# Fitting a minibinder to the strand edge of a phospholipase

The target is a phospholipase from Planctomycetia, possibly a single domain of it, and the binder is a 64-residue miniprotein.

Target sequence: MDVINGGTSVTSGPEAPGITNRDTSVVVRELFAHARKSVLVVGYAVYQGQRVFEALAKRMETFPDLNVQFFLNIPRPDRDKTSSEILISQFKQRFINTQWPVGCRLPEVYYDPRSVADDVPVRSSLHAKCVVVDTEHVFVSSANFTEAGQQRNIEVGLHINSEWLAERLVNHFRHLHANGLAVRAF

Starting binder: MPDKRKNIVTDRLIIFARNLTEEDIKIIRDWYRLFLAVAALLRKNQPDRIIEPSIKIFLEDSNQ

Computed backbone of the complex, before any changes:
């Protein structure tokens, strides 16, 4: 007797002996490992450091022409008057030291200077991450951590295979850069 | 002679969960509603795309 109804299927997850990494980073690492043309990463927060980018960095070493762009929020820690240049330099060092394999080629990293200034990006009640691979695979997920830095009990993601949706997302972020609304951090 | 059925794609809602709370269930419900909204949007804008939805749930490893 098959309990599958309406064409919706439920599949068993990967084998996970003990407490291993069972968050959406598994899906993202698989997408990174198969990227051929381009990768767009949006909304990642540096201090949520995981080894999620090891697969991407390895792929970039194998495919020098792979275009990799990150659009990240760089928060101002304290309403302080620290210059944006210093904040960006500190962000770069944390990214290199905690997120990226030593000595590997870096992606292009962009940010919104207005977000560093004062405004918090409003993404409703959910802090989402977005990854687009080869202008075809779209993955959107909830944040792994609360704003207080505590790991959540759940992570939810959508994996959508749509060139139409992927193009709209990629074009949106590239338009932000082309119009000076997002600028290169490094 | 392309067959429209050969353009079947899988769109997935993926849930990793442990020690669910009532707040976590509300978040899952919101994401399920988002999944349905995205499916409806794509049905309108890509009528030749045949979507086979899938839900994958990875629960905390069994208490072994």
């Amino acid at each position: 007797m098959d309990v599958i109804n309406g064409g919706t299927s439920v599949t068993s997850g990967p084998e996970a002996p003990g407490i291993t990494n069972r968050d959406t980073s598994v899906v993202v690492r698989e997408l990174f490992a198969h990227a051929r043309k381009s990768v767009l990463v949006v909304g990642y927060a540096v201090y949520q450091g995981q080894r999620v980018f090891e697969a991407l960095a390895k792929r970039m070493e194998t495919f020098p022409d792979l275009n990799v762009q990150f659009f990240l929020n760089i928060p101002r820690p304290d309403r302080d008057k620290t210059s944006s240049e210093i904040l960006i330099s500190q962000f770069k060092q944390r990214f290199i030291n905690t997120q990226w394999p030593v000595g590997c080629r870096l992606p292009e990293v962009y940010y919104d200077p207005r977000s560093v200034a004062d405004d918090v990006p409003v993404r409703s009640s959910l802090h989402a991450k977005c990854v687009v691979v080869d202008t075809e695979h779209v993955f959107v997920s909830s944040a792994n951590f609360t704003e207080a830095g505590q790991q959540r009990n759940i992570e939810v993601g959508l994996h959508i295979n749509s060139e139409w949706l992927a193009e709209r997302l990629v074009n949106h972020f590239r338009h932000l850069h082309a119009n000076g609304l997002a600028v290169r951090a490094f | 002679m392309p067959d429209k059925r050969k353009n079947i794609v899988t769109d997935r809602l993926i849930i990793f969960a442990r020690n669910l709370t009532e707040e976590d269930i509300k978040i899952i419900r919101d994401w399920y509603r988002l999944f349905l909204a995205v499916a409806a949007l794509l049905r309108k804008n890509q009528p030749d795309r045949i979507i086979e939805p899938s839900i994958k749930i990875f629960l905390e490893d069994s208490n072994q």

The site centers on the target's stretch from Asn153 to Asn161, with Trp164 on the helix just beyond. The binder's first strand pairs with this stretch through backbone hydrogen bonds, its helix lies over the side chains, and its second strand meets the target's Thr8 and Ser9. All structures and binding outcomes here are computed, and none is measured.

## The helix end and the first strand

Q: What does L41F do near the end of the binder's helix?

A: Predicted affinity falls sharply. Phe41 touches the target's Trp164 just as Leu41 does, but the binder shifts, and its Arg12 gains a hydrogen bond to the target's His159. Aromatic rings often pair well, yet this one may be too bulky to fit without moving the helix.

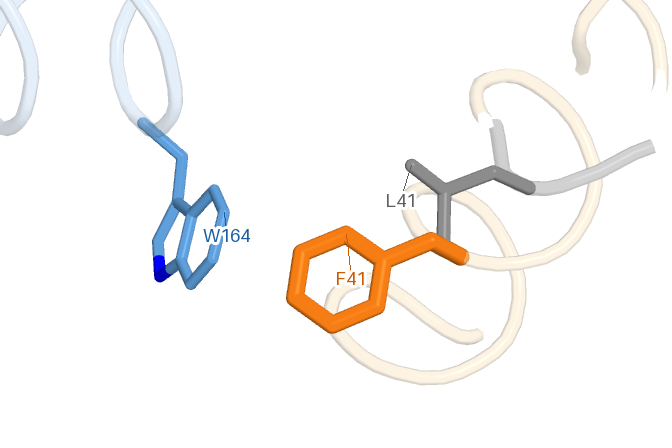
L41F beside the target's Trp164, with the old side chain gray, the new one orange and target residues blue. These views use one predicted model apiece and draw its polar contacts as dashes; only those that persist from model to model count as bonds in the text.

Q: How do L13F, I14V and W31F fare together?

A: They bring a large fall in predicted affinity, and the binder can no longer be placed reliably. Originally, Leu13 rests on the target's Leu158, Ile14 pairs with its Gly157, and Trp31 spans its Val140 to Ser142, Val156 and Leu158. The smaller Phe31 might cover less of that patch, but any of the mutations could be responsible.

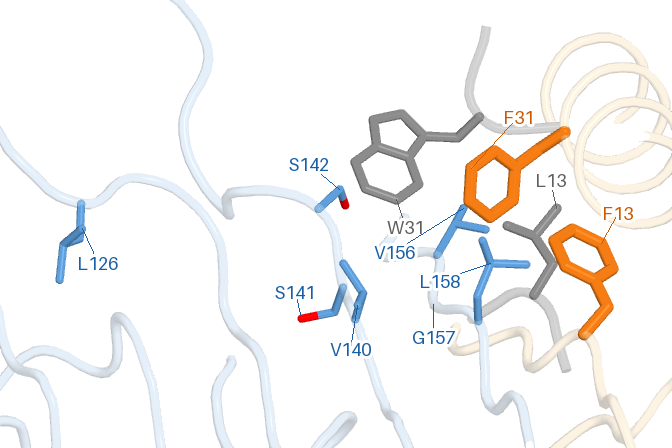
W31F and L13F with target residues including Val140, Val156 and Leu158.

Q: What about I14L alone?

A: Predicted affinity drops steeply, with no dependable binding arrangement. Ile14 bonds to the target's Gly157 through its backbone, which leucine could also do, so the contacts do not explain this. Isoleucine's particular shape may help hold the strand in position.

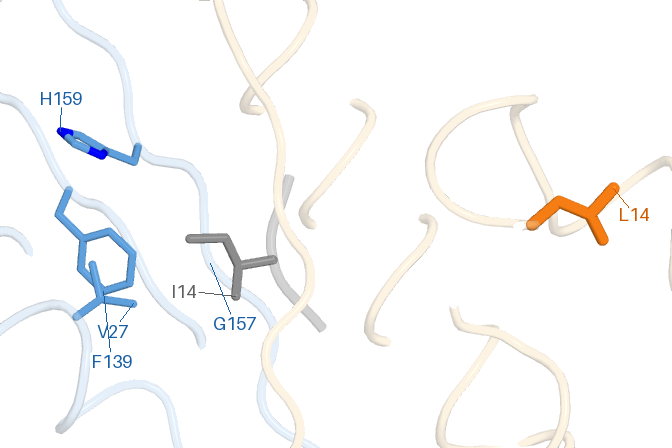
I14L laid onto the earlier pose, near the target's Phe139, Gly157 and His159.

Q: What happens with V9S, D24L and N45L?

A: Predicted affinity falls a long way, and the binder's position becomes uncertain. Before the change, Val9 grazes the target's Asn161, while Asp24 and Asn45 on the helix meet its Ile154 and Trp164. Leucine looks a natural partner for both hydrophobic residues, but this combination cannot tell us how either would do alone.

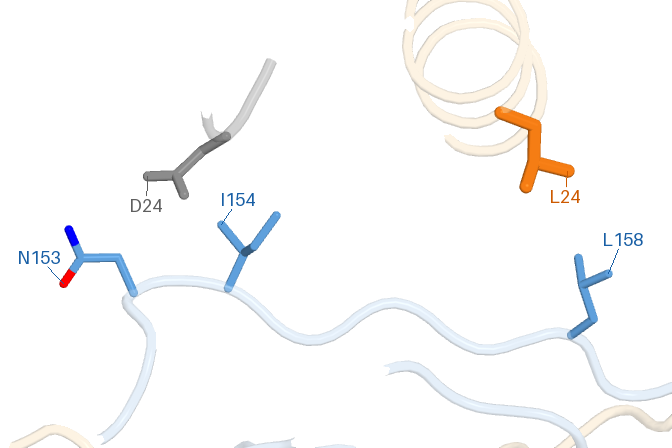
D24L laid onto the earlier pose, with the target's Asn153, Ile154 and Leu158.

Q: And if the only mutation is L13I?

A: The fall in predicted affinity is large, and the model finds no convincing placement. Isoleucine has the same atoms as leucine but branches closer to the backbone. The contact with the target's Leu158 may depend on leucine's exact shape, which would also fit the earlier variant containing Phe13.

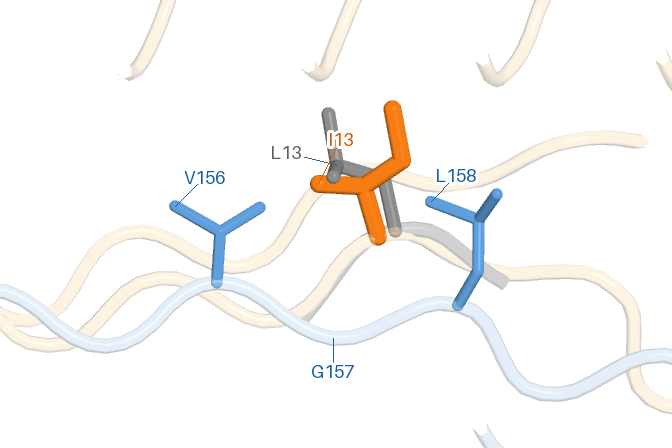
L13I next to the target's Val156, Gly157 and Leu158.

Q: What does A17Y do at the end of the first strand?

A: Predicted affinity falls heavily. Ala17 only brushes the target's Asn153 and Ile154, whereas Tyr17 settles against Ile154, as does the binder's Ile15. These added contacts leave the fall unexplained, though a large ring may be awkward where the strand turns.

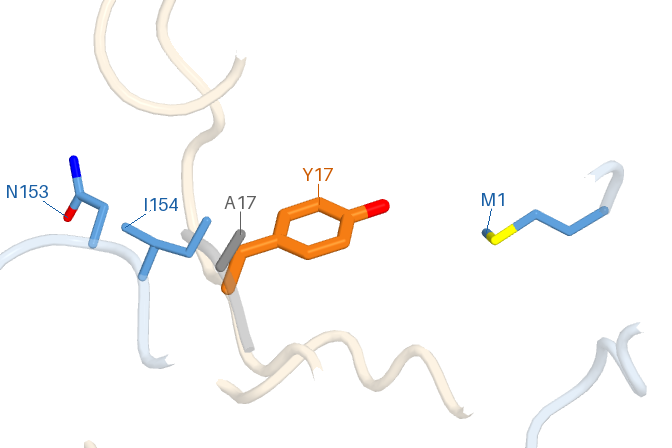
A17Y with the target's Asn153 and Ile154.

## The helix face and its surroundings

Q: In the middle of the helix, what comes of F35S?

A: Predicted affinity rises, making this the best design so far, and later variants keep Ser35. Phe35 touches the target's Leu158 and Ile160, while serine reaches only Leu158. The binder shifts, and its Thr10 extends the backbone pairing to the target's Asn161, although some contacts around the target's Asn153 to Val156 disappear. Removing the ring plausibly lets the helix and strand settle more comfortably.

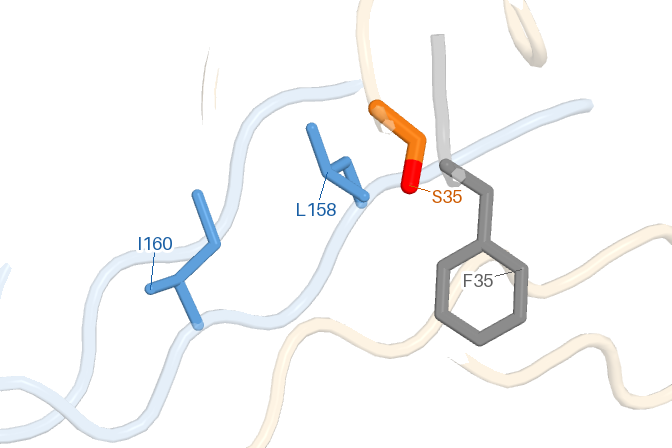
F35S beside the target's Leu158 and Ile160.

Q: How does the helix respond to I27M, L34F and N45H?

A: Predicted affinity ends up far below that of the F35S design. Met27 reaches the target's Val156, which Ile27 only skims, while Phe34 and His45 keep their respective target partners, Leu158 and Trp164. The binder moves, bringing its Arg18 near the target's Arg22. Repulsion between those positive charges, or added bulk, could contribute.

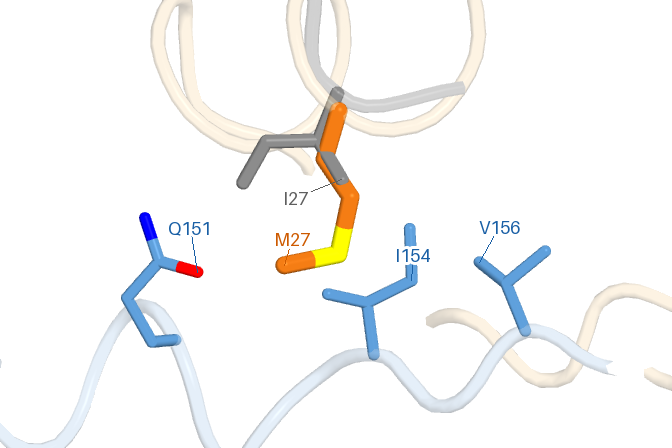
I27M near the target's Ile154 and Val156, with the old binder laid onto the new pose.

Q: What follows from R12P, L20H and R29K?

A: A steep fall in predicted affinity, with no trustworthy model of the complex. Arg12 pairs with the backbone of the target's His159, whereas Leu20 hardly meets the target and Arg29 has no lasting contact. Proline lacks a backbone NH and disrupts strands, so it is the likeliest cause, though it is not tested alone.

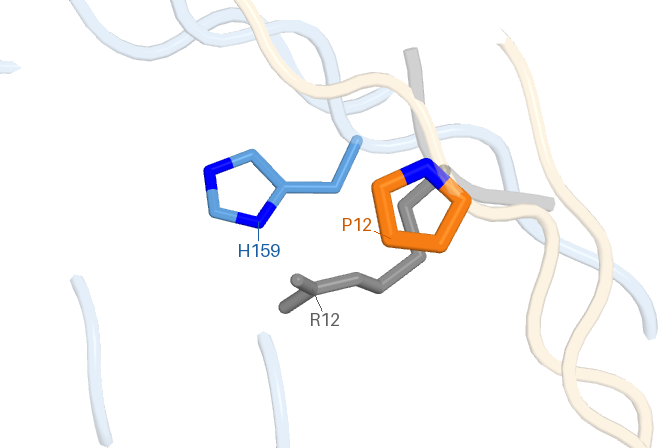
R12P laid onto the earlier pose, opposite the target's His159.

## Loops, strands and helix around the site

Q: What is the effect of N19E, F58M and E60K?

A: Predicted affinity falls sharply, and the binder docks differently. Position 19 stays marginal, but Lys60 forms a salt bridge with the target's Glu155, where Glu60 lay against its Arg22. Position 58, previously without a stable contact, now pairs with the backbone of Glu155, Phe16's partner in the best design so far. The new contacts therefore seem to belong to a less favorable arrangement.

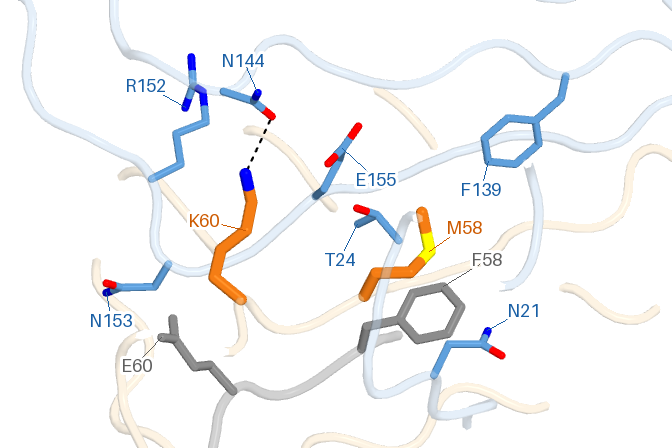
F58M and E60K near the target's Thr24, Asn153 and Glu155, with the old binder laid onto the new pose.

Q: Where do N19S, Y32I and V38W take the design?

A: Predicted affinity falls, though less drastically. Positions 19 and 32 make little or no contact either way. Trp38 keeps Val38's contact with the target's Ile160 and adds its Leu158 and Leu165, while the binder's Trp31 loses the target's Gly157. Crowding under the helix is one possible reading, but the mutations cannot be separated.

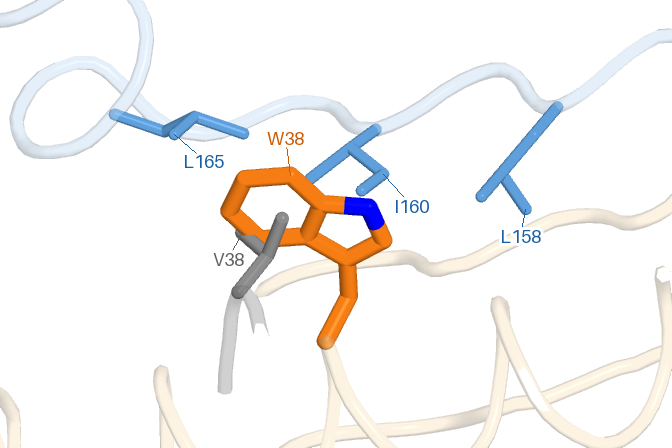
V38W among the target's Leu158, Ile160 and Leu165.

Q: What about R18N, F58I and D61N?

A: Predicted affinity drops a great deal, and the binder shifts. Asn18 removes a positive charge near the target's Arg152 and keeps the backbone bond to its Asn153, but now leans on its Arg22 instead of Asn153. Positions 58 and 61 have no consistent contact before or after, leaving the cause unclear.

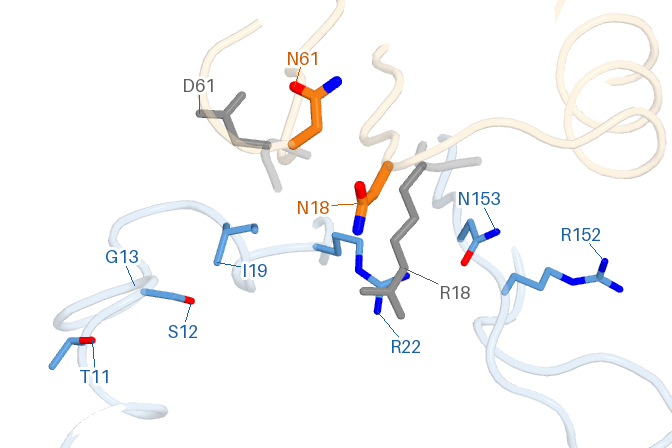
R18N and D61N with target residues including Arg22, Arg152 and Asn153.

Q: Back on the helix, what does S35T change?

A: Predicted affinity holds about level, and Ser35 stays. Threonine touches the target's Leu158 as serine does. Elsewhere, the binder's Glu60 gains a salt bridge with the target's Arg22, and its Leu13 loses Leu158. Either small side chain appears to suit this position better than phenylalanine.

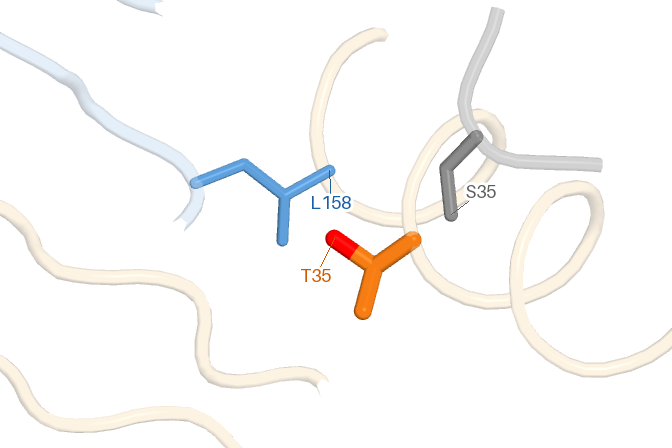
S35T beside the target's Leu158.

Q: How do L13F, F16I and L41K turn out?

A: Predicted affinity falls far, and the binder has no reliable position. Leu13 had covered the target's Val156 and Leu158, Phe16 its Arg22 to Thr24, and Leu41 its Trp164. Losing the ring at 16 or adding charge at 41 could hurt, as could replacing Leu13.

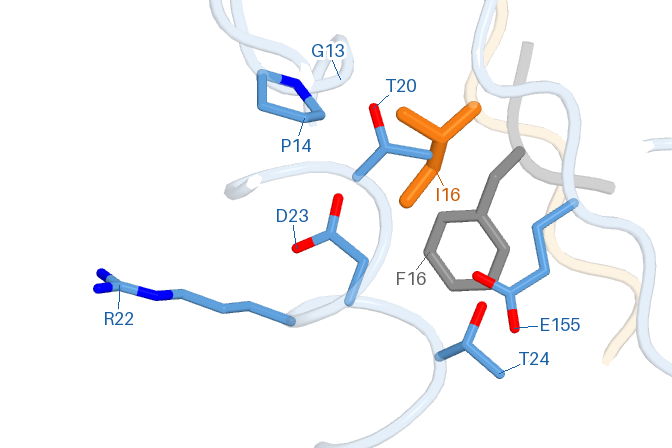
F16I with target residues including Arg22, Asp23, Thr24 and Glu155.

Q: What results from D11V, N19D and E60K?

A: Predicted affinity rises, and all three mutations enter the best design so far. Val11 nestles against the target's Leu158 and Ile160, a hydrophobic surface that Asp11 only grazes. Asp19 makes a backbone hydrogen bond to the target's Asn153. Lys60 leaves the target's Arg22 for its Asn153 to Glu155, while the binder's Asp61 engages Asn21 and Arg22. The chemistry looks complementary, but no single mutation can take the credit, and E60K also appears in an earlier variant that fares poorly.

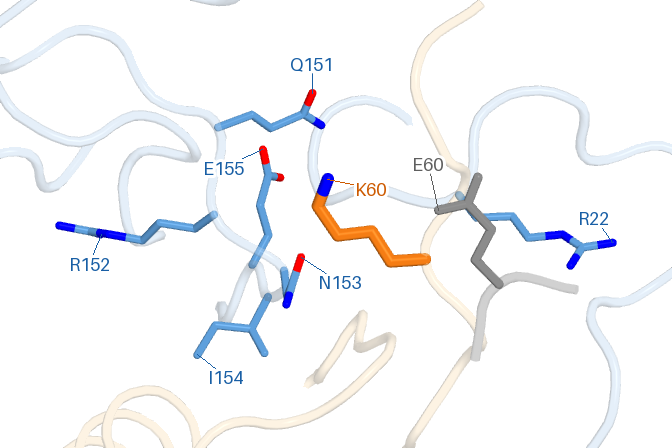
E60K near the target's Arg22, Asn153 and Glu155, with the old binder laid onto the new pose.

Q: What does D61E do in the binder's tail?

A: Predicted affinity is essentially unchanged, so Asp61 stays. Glutamate keeps the salt bridge with the target's Arg22 and gives up the hydrogen bonds to its backbone, but also sits farther from the target's negative Glu15. These effects may cancel.

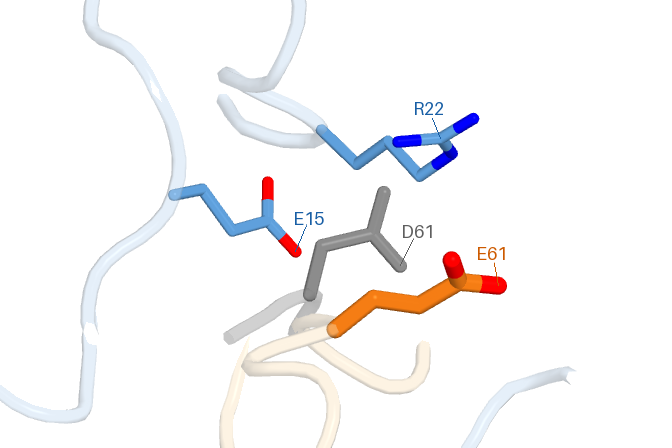
D61E with the target's Glu15 and Arg22, the old binder laid onto the new pose.

## The whole interface

The best design overall carries D11V, N19D, F35S and E60K. Its predicted affinity is far above the starting binder's, and its interface is modelled with confidence.

Final binder: MPDKRKNIVTVRLIIFARDLTEEDIKIIRDWYRLSLAVAALLRKNQPDRIIEPSIKIFLKDSNQ

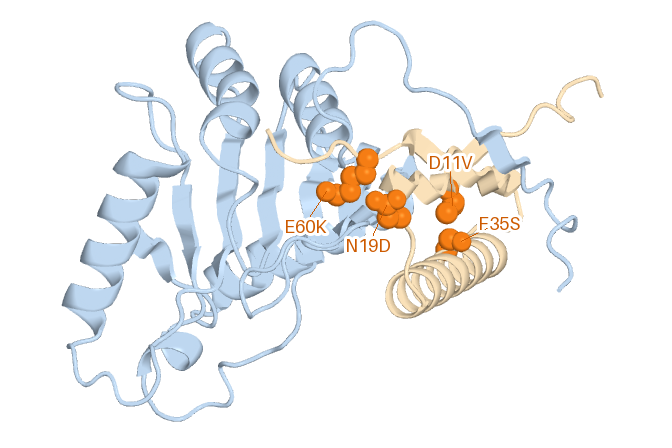
The final complex, with the target pale blue, the binder pale orange and side chains that differ from the start as orange spheres.

The predictions favor a binder whose residues 10 to 18 pair with the target's backbone from Asn161 to Asn153. That strand does best with Leu13 and Ile14, where even close relatives fare badly, and with alanine rather than tyrosine at 17. Proline within it looks risky. The favored design also sets Val11 against the target's Leu158 and Ile160, and Phe16 against its Arg22 to Thr24.

On the helix, the predictions favor keeping Trp31 over the patch around the target's Val156, a small serine or threonine at 35, and leucine rather than phenylalanine at 41 beside the target's Trp164. At the edge, either acidic residue at 61 suits the target's Arg22, while Asp19 and Lys60 are supported only in combination with Val11. The main thing to avoid is extra bulk along the strand and helix, where larger side chains repeatedly add contacts while predicted affinity falls.